# Fitting an antibody Fv to a predicted pPIWI-associating nuclease domain protein

A surface that mixes exposed aromatic rings with acidic side chains and open stretches of backbone poses a chemical problem: a binder has to cover the nonpolar parts without stripping water from polar groups it cannot pair. The target here, a predicted pPIWI-associating nuclease group 2 domain-containing protein from Alphaproteobacteria, offered such a surface.

Target sequence: MATENQSRQRQIAEAVQAQEVTDTEAWSALDALSGNTVVDTVETFLEEIRIDGDAFSGPLTWYVLLRYGQGNVDQLNTSESFPGGFEGHFEDGRPVIDRMSVDVSSFYE

Starting antibody Fv: VH: QVQLQQSDAELVKPGASVKISCKASGYNFTSYFMHWAKQKPEQGLEWIGYILTHNGVAKYNEKFKGKATLTADKSSSTAYMQLNSLTSEDSAVYFCKRIRFSHWGQGTTLTVSS VL: DIQMTQSPASLSVSVGETVTITCRASENVKSQFAWYQQKQGKSPQLLVYATHHLKDGVPSRFSGSGSGTQYSLKINSLQSEDFGSYYCQHHKNDITTFGGGTRLEIK

This is the structural model for those sequences.
Amino acid sequence: MATENQSRQRQIAEAVQAQEVTDTEAWSALDALSGNTVVDTVETFLEEIRIDGDAFSGPLTWYVLLRYGQGNVDQLNTSESFPGGFEGHFEDGRPVIDRMSVDVSSFYE
Amino acid sequence: QVQLQQSDAELVKPGASVKISCKASGYNFTSYFMHWAKQKPEQGLEWIGYILTHNGVAKYNEKFKGKATLTADKSSSTAYMQLNSLTSEDSAVYFCKRIRFSHWGQGTTLTVSS
Amino acid sequence: DIQMTQSPASLSVSVGETVTITCRASENVKSQFAWYQQKQGKSPQLLVYATHHLKDGVPSRFSGSGSGTQYSLKINSLQSEDFGSYYCQHHKNDITTFGGGTRLEIK
């Protein structure tokens, strides 16, 4: 029996994927890593999404392209990934993402 | 994990040249720029330039063009800075660093004395 | 070249006081901004990156703020280990400029 929980987890993952990256808490940290950071994708982990009443949270992995020397033929591009998370709530049965975070500490180790 | 190990302090005469090394470990050397900075006693930090470690192309602060030459050796994961026509004004501590200033070498003290 | 004006050049303060160090950039640096602490004879250590993010292990009494051309580092309830030199720095367009520094001394 597919559970309502599994269906809501998929809804949440879709809402996460639909977020505008530049509107997220994570963006200021990612933007600082290069002259023109591009988020390639964000990976969610369906079975790790926690739902408690109307509240939910889960882990993320951010996959980014760090771009250096923008506007120069000698541009350097470097792929990186960073862990993160999201939090949100259901409003009238729809998932609403409240925040998305990233941990870039490995870049500065 | 990331480490930048610089060469030992140098004592040199005016007019000479010196080559300071910066050996990188703990990351992919060609994935990031290497920057260099100068700090005179009781003075602030000055950016010298960077080198694109994958192809050897360098960009310099205008103030250091002709004074500094940046190179890199991918096979040894080592960046170099050569300083030419040394004067007492070149006496300083010199740092290498990976981009965004999170990882610095320990510094190399250069003393130019007659 | 982007000029960075850091103030004050020095401060003499007591443990427990709150200090604010400011930097002004000659043009908008789009929050590509960092703060460093440097102890005598050591390499600079990152305190704040991306304007307001504390590096791991930096005490919460430190905070960074600003946007555009105006940036600040605030130290609440100064501790004896906070004395030393402080530098602002931008890295817009992969070009780097440091502020002139602030020497923080015990009164």
């Amino acid at each position: 029996m597919a559970t309502e929980n599994q269906s809501r987890q998929r809804q949440i993952a879709e809402a996460v994927q639909a977020q505008e990256v530049t509107d997220t808490e994570a963006w200021s940290a990612l933007d600082a890593l290069s002259g023109n950071t591009v988020v390639d994708t964000v990976e969610t982990f369906l079975e790790e999404i926690r739902i408690d009443g109307d509240a939910f949270s889960g882990p993320l992995t951010w996959y980014v392209l760090l771009r250096y020397g923008q506007g120069n033929v000698d541009q350097l591009n470097t792929s990186e990934s960073f862990p993160g998370g999201f939090e949100g709530h259901f409003e009238d049965g729809r998932p609403v993402i409240d925040r998305m975070s990233v941990d870039v500490s490995s870049f500065y180790e | 994990q990331v480490q930048l190990q610089q060469s030992d302090a140098e004592l040199v005469k005016p007019g000479a040249s010196v080559k300071i090394s910066c050996k990188a470990s703990g990351y992919n050397f060609t994935s990031y720029f290497m920057h260099w900075a100068k700090q005179k006693p009781e003075q602030g930090l000055e950016w010298i330039g960077y080198i694109l470690t994958h192809n050897g192309v360098a960009k310099y602060n205008e103030k250091f063009k002709g004074k500094a030459t940046l190179t890199a050796d991918k096979s040894s994961s080592t960046a170099y800075m050569q300083l030419n026509s040394l004067t007492s004004e070149d006496s300083a501590v010199y740092f290498c660093k990976r981009i965004r200033f999170s990882h610095w070498g320990q510094g190399t003290t250069l003393t130019v004395s007659s | 070249d982007i000029q960075m004006t850091q103030s004050p050049a020095s401060l003499s303060v007591s443990v427990g006081e709150t200090v604010t160090i400011t930097c002004r950039a000659s043009e908008n640096v789009k929050s590509q901004f960092a703060w460093y602490q440097q102890k005598q004879g050591k390499s600079p250590q990152l305190l704040v990156y991306a304007t307001h993010h504390l590096k791991d292990g930096v005490p919460s009494r430190f905070s960074g703020s600003g946007s555009g051309t105006q940036y600040s580092l605030k130290i609440n309830s100064l501790q004896s280990e906070d004395f030393g030199s402080y530098y602002c720095q931008h890295h817009k367009n992969d070009i780097t400029t440091f502020g002139g520094g602030t020497r923080l001394e015990i009164k």

Every structure and outcome below came from computation, and none was measured at the bench. The prefixes H: and L: mark the binder's heavy and light chains, and residues without a prefix belong to the target. Numbering is sequential along each chain and follows no antibody scheme. Each mutant was compared with its parent, the best design up to that point.

In the starting model, heavy-chain loops covered the strand residues Y68, L76, T78 and E80 and reached D74 in a loop. The light chain met the helix running through S28 and A32, and both chains gathered around Y108.

## H:N55Y

The H:N55Y mutation compromised predicted affinity for the target. In the parent, this CDR-H2 asparagine formed a hydrogen bond with D74. Tyrosine holds its polar group much farther from the backbone and may have been unable to replace that bond. The mutant could not be placed reliably on the target, so its contacts were unknown, and the parent was kept.

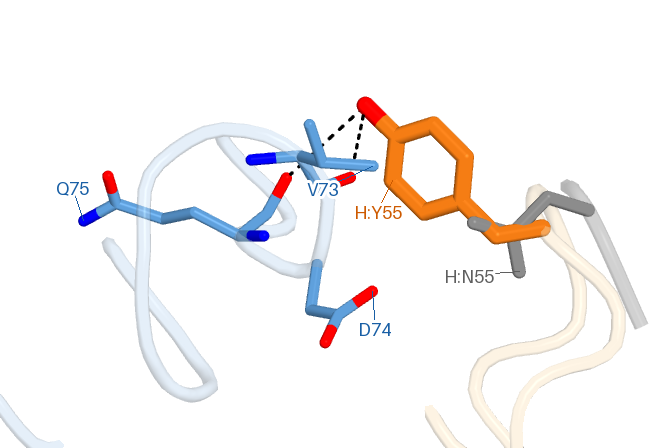
H:N55Y beside target V73, D74 and Q75, with the old side chain in gray, the new one in orange and the target's residues in blue. Each close-up shows one of several predicted models, with close polar atoms joined by dashes; only those that persist from model to model count as bonds in the text.

## H:S31L

The CDR-H1 change H:S31L was predicted to weaken binding. The serine had bonded to T78 through its own backbone, which leucine could in principle also do. That contact therefore did not explain the loss, and the mutant's model was too uncertain to help. The change was dropped.

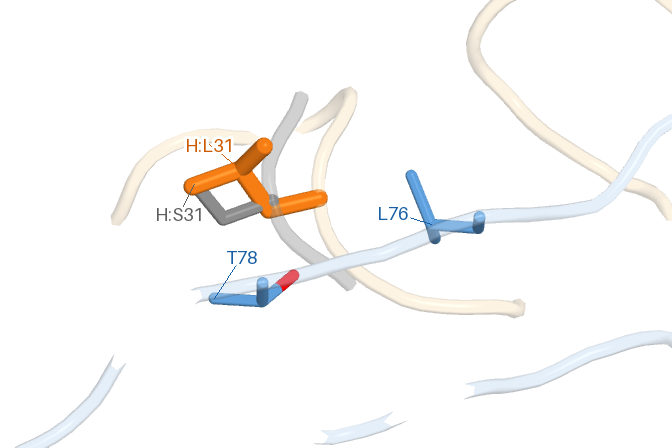
H:S31L with target L76 and T78.

## L:D94I

For the binder carrying L:D94I, modelled association was disfavored relative to the parent. This CDR-L3 aspartate had rested against Y68 and formed a hydrogen bond with the backbone of G69. Isoleucine can cover a ring but offers no side-chain partner for a peptide group, which may have been the cost. No dependable binding arrangement emerged, and aspartate stayed.

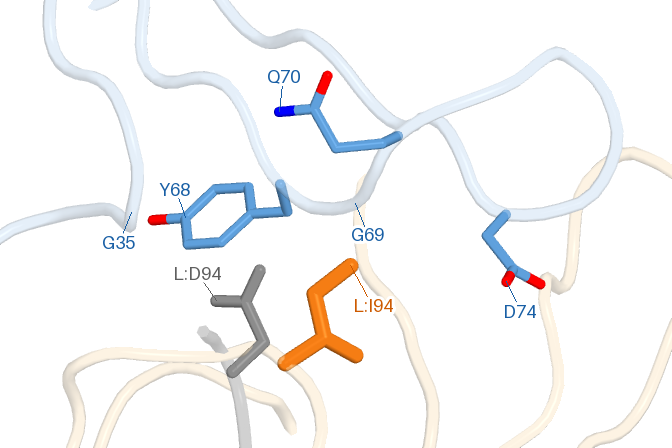
L:D94I with target G35, Y68, G69, Q70 and D74.

## H:F33L + H:N55R + L:D94Y

Together, H:F33L + H:N55R + L:D94Y lowered predicted affinity. The changes removed the CDR-H1 ring that lay against Y68 and L76, the amide bonded to D74, and the carboxylate at the G69 backbone. Arginine might seem a natural partner for D74, but the complex was too uncertain to show any such pairing. The loss could not be assigned to one change, and none was retained.

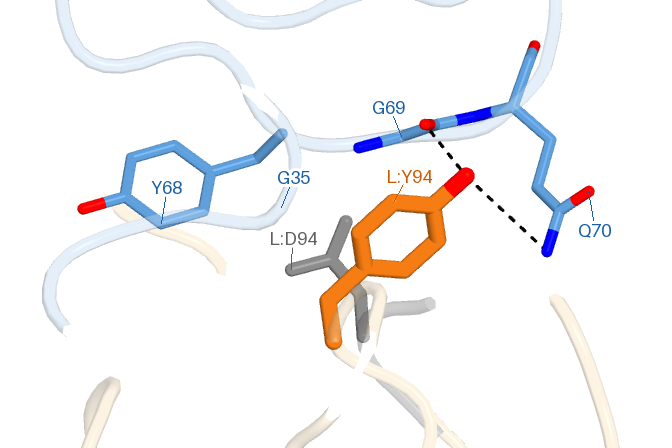
The L:D94Y change with target G35, Y68, G69 and Q70.

## H:V57H

In CDR-H2, H:V57H strengthened predicted binding. Valine had merely leaned against D74, whereas histidine formed a hydrogen bond with it. Covering an acidic residue with hydrocarbon gives it nothing in return for displaced water, so a polar neighbor probably suited D74 better. This mutant became the parent.

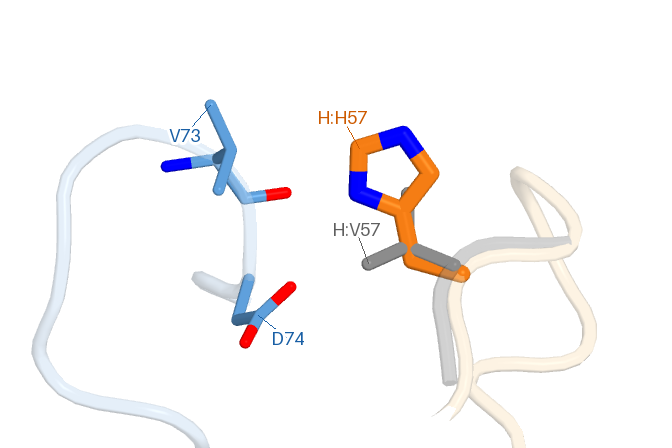
H:V57H with target V73 and D74.

## H:H57T + H:R100G

With H:H57T + H:R100G, computed association was favored over that of the parent. Both positions nevertheless gave up contacts. Threonine only grazed D74, where histidine had made a hydrogen bond. In CDR-H3, arginine had bonded to the backbone of A32 and L33 and lain against L33, S34 and F107, while glycine just brushed F107 and Y108.

The surrounding interface also shifted. H:H54 and H:N55 gained hydrogen bonds to the D74 backbone, and L:H91 gained one to the A32 backbone, although H:F33 left L76 and H:L52 left D74. Removing a long, charged side chain may have let the loops settle more favorably, but neither change was tested alone. Both were carried forward.

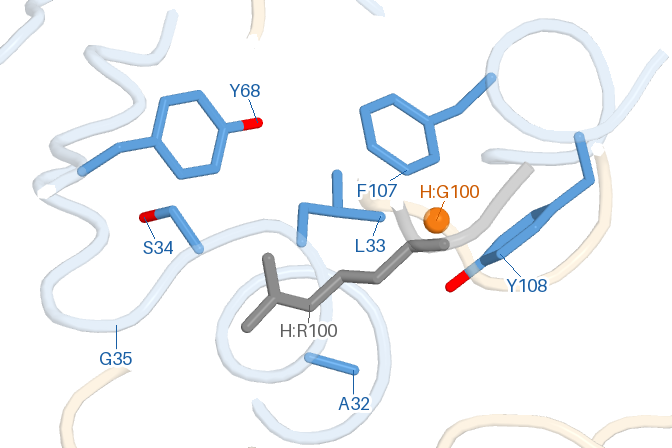
The H:R100G change with target A32, L33, S34, F107 and Y108 among the surrounding residues.

## H:S31K + H:N55E + L:H91Y

The H:S31K + H:N55E + L:H91Y combination severely compromised predicted affinity. In the parent, H:S31 contacted T78, while H:N55 and L:H91 bonded to the backbones of D74 and A32, respectively. All the replacements were larger, and glutamate would have brought negative charge near D74. Crowding and repulsion were both plausible, but without a trustworthy model of the complex they remained guesses. The parent stood.

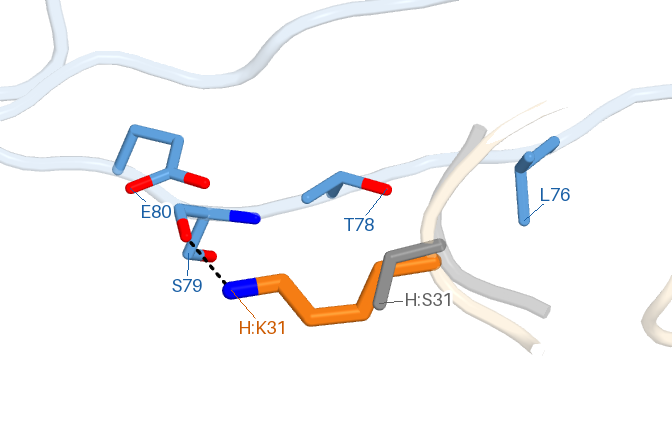
The H:S31K change with target L76, T78, S79 and E80.

## H:N55F + H:G100F + H:F101A

Across CDR-H2 and CDR-H3, H:N55F + H:G100F + H:F101A was predicted to strengthen binding. H:F55 traded the asparagine's hydrogen bond for packing against D74 and L76. H:F100 lay against S34 and Y68, where glycine had offered almost no contact. H:F101 had only skimmed A32, and the alanine replacing it made no lasting contact.

Nearby, H:Y32 gained packing against T78, H:Y50 against G69 and H:L52 against L76. In exchange, H:Y32 left F107, and H:H54 lost its hold on D74 and L76. Better coverage of Y68 and L76 by nonpolar side chains was a reasonable explanation, though no single change could take the credit. Tyrosine at heavy position 55 had fared worse in the starting design, so a ring there was not helpful in every setting. This mutant became the parent.

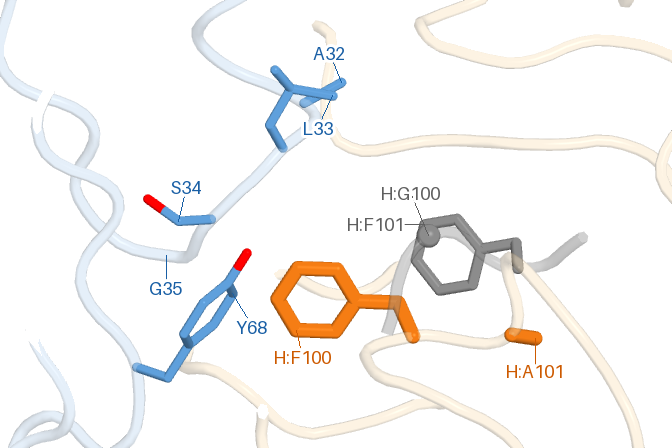
H:G100F and H:F101A with target A32, L33, S34, G35 and Y68, the old binder superimposed on the new pose.

## H:Y32K + L:A50V

For the binder carrying H:Y32K + L:A50V, predicted association was strongly disfavored. The CDR-H1 tyrosine had packed against Y68 and T78 while forming a hydrogen bond with E80. The CDR-L2 alanine had lightly touched S28, A29 and A32. Lysine removed a ring and valine may have crowded the helix, but the mutant had no well-defined placement in which to examine either effect. Both changes were discarded.

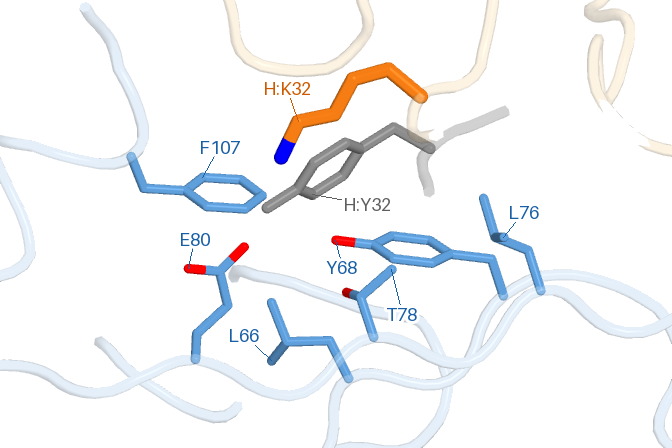
The H:Y32K change with target L66, Y68, L76, T78, E80 and F107.

## H:Y32T + H:F33L + L:D94L

The changes H:Y32T + H:F33L + L:D94L sharply reduced computed affinity. Threonine lost the tyrosine's bond to E80 and scarcely reached Y68 and L76. H:L33 still packed against Y68. L:L94 lay against G35, Y68 and G69, but without the hydrogen bonds that aspartate had made to the backbone of G35, G69 and Q70.

Elsewhere, H:L52 reached Y68 and H:T57 bonded to D74, while H:S31 lost its packing against T78 and H:Y50 lost G69 and N72. The new contacts apparently did not repay the lost ring and polar pairings. The parent was retained.

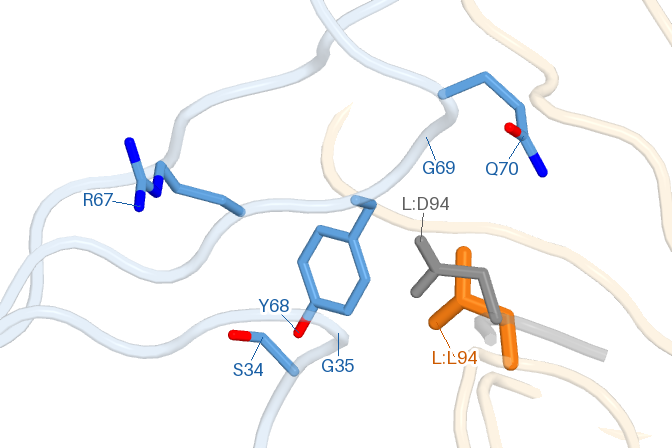
The L:D94L change with target S34, G35, R67, Y68, G69 and Q70.

## L:Y49N

The framework change L:Y49N greatly weakened predicted binding. Although outside the CDRs, this tyrosine covered V104 and Y108. The shorter, polar asparagine probably could not supply the same broad packing surface. The mutant found no convincing position on the target, and tyrosine was kept.

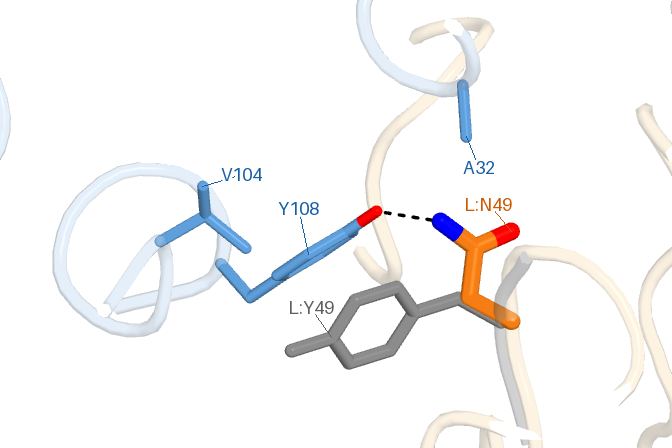
L:Y49N with target A32, V104 and Y108.

## H:T30N + H:S31L + L:S31G

With H:T30N + H:S31L + L:S31G, modelled association was less favorable than the parent's. The contacts at the heavy-chain positions hardly altered: H:N30 grazed L76 as threonine had, and H:L31 kept both the backbone bond and the packing at T78. In CDR-L1, however, glycine gave up the serine's contact with S28 and its hydrogen bond to D31. H:H103 also lost its bond to the Y108 backbone.

The missing light-chain serine was a tempting explanation, but H:S31L had been unfavorable alone in the starting design and could have contributed. None of the changes was kept.

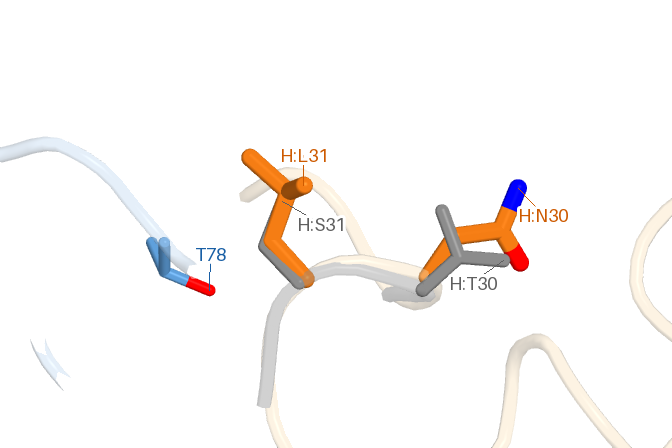
H:S31L and H:T30N with target T78.

## H:S102D

The H:S102D mutation diminished expected affinity. This CDR-H3 serine had sat against Y108, whereas aspartate made only glancing contact. A carboxylate is costly to dehydrate and may have been a poor neighbor for the ring. H:Y32 regained contact with F107, evidently without making up the difference, and serine remained.

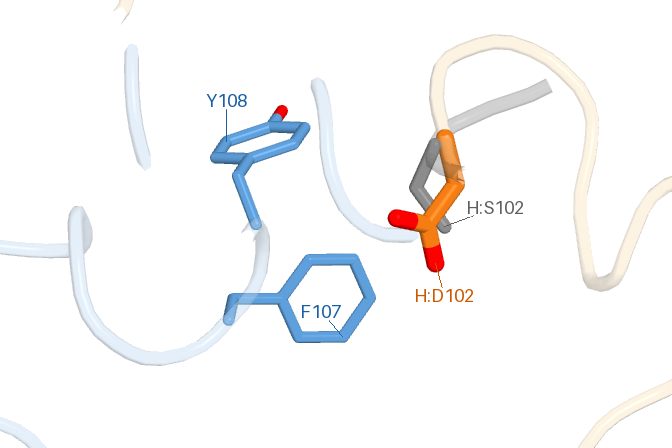
H:S102D with target F107 and Y108.

## H:Y50N + L:A50K + L:D94I

Spread over CDR-H2, CDR-L2 and CDR-L3, H:Y50N + L:A50K + L:D94I was predicted to weaken binding severely. H:Y50 had lain against G69 and bonded to N72, L:A50 had sat at the edge of the helix, and L:D94 had paired with the backbone of G35, G69 and Q70. Lost hydrogen bonds and the bulk of lysine could each have mattered, but the mutant's placement was too doubtful to say. The parent was unchanged.

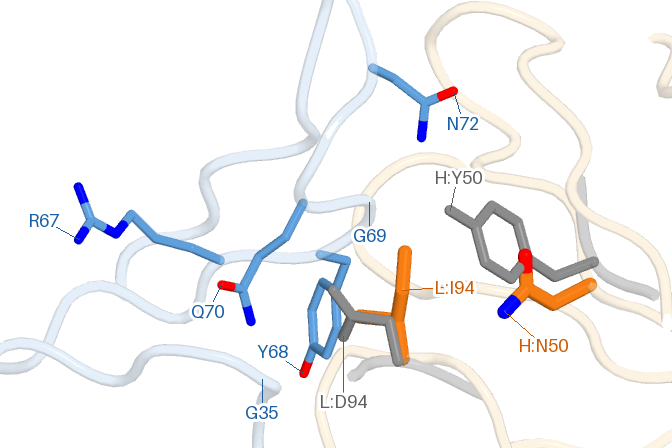
L:D94I and H:Y50N with target G35, R67, Y68, G69, Q70 and N72, the mutant superimposed on the parent's pose.

## H:Y32K

For the binder carrying H:Y32K alone, computed association was strongly disfavored relative to the parent. Lysine formed a salt bridge with E80 and touched F107, but it lost the tyrosine's packing against Y68 and T78. Packing also disappeared between H:S31 and T78, H:Y50 and G69, and H:L52 and N72, while H:T57 gained a bond to D74 and H:F100 reached L33.

The lysine was thus enough to cause a large predicted loss without L:A50V. The mutant containing H:Y32T had also fared badly, which suggested that the ring's fit mattered more than complementing the charge of E80. The change was not adopted.

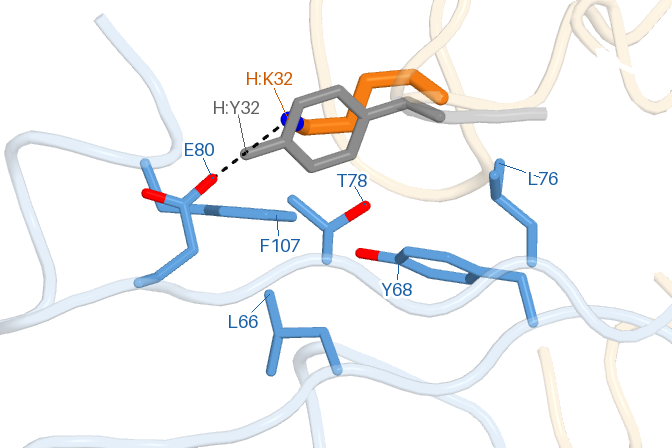
H:Y32K with target L66, Y68, L76, T78, E80 and F107.

## The resulting design

The best design was the mutant produced by H:N55F + H:G100F + H:F101A. It differed from the starting Fv by H:N55F + H:V57T + H:R100F + H:F101A, and its predicted binding was far stronger.

Final sequence: VH: QVQLQQSDAELVKPGASVKISCKASGYNFTSYFMHWAKQKPEQGLEWIGYILTHFGTAKYNEKFKGKATLTADKSSSTAYMQLNSLTSEDSAVYFCKRIFASHWGQGTTLTVSS VL: DIQMTQSPASLSVSVGETVTITCRASENVKSQFAWYQQKQGKSPQLLVYATHHLKDGVPSRFSGSGSGTQYSLKINSLQSEDFGSYYCQHHKNDITTFGGGTRLEIK

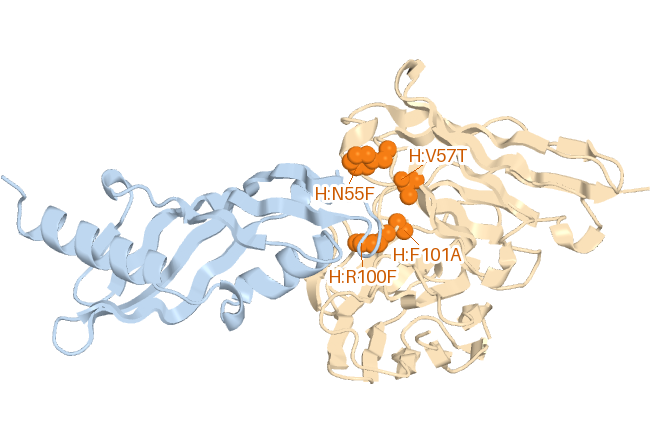
The whole final complex, with the target in pale blue, the binder in pale orange and the side chains that differ from the start as orange spheres.

## What the target asked of a binder

The predictions favored aromatic cover over the target's exposed nonpolar residues. Single changes gave the clearest support to H:Y32, which joined packing at Y68 and T78 with a hydrogen bond to E80, and to L:Y49 over V104 and Y108. H:F33, H:I99 and H:F100 also surrounded Y68, and H:L52 and H:F55 covered L76, though their separate contributions were not established.

Around this packing, the models favored compact polar residues: aspartate at L:94 against the backbone of G35, G69 and Q70, and serine at H:102 beside Y108 and at H:31 beside T78. At H:57, histidine was preferred to valine, and threonine came through as part of a favorable pair. L:S31, L:Q32, L:H53 and L:H91 supplied hydrogen bonds along the S28 to S34 stretch, while H:R98 and H:H103 held the backbone from F107 to E109.

The predictions argued against exchanging H:Y32 or L:Y49 for short polar or charged residues, placing a hydrophobic side chain at L:94, or setting a carboxylate at H:102. Despite the site's acidic residues, no mutant that added lysine or arginine improved predicted binding, even when a salt bridge formed.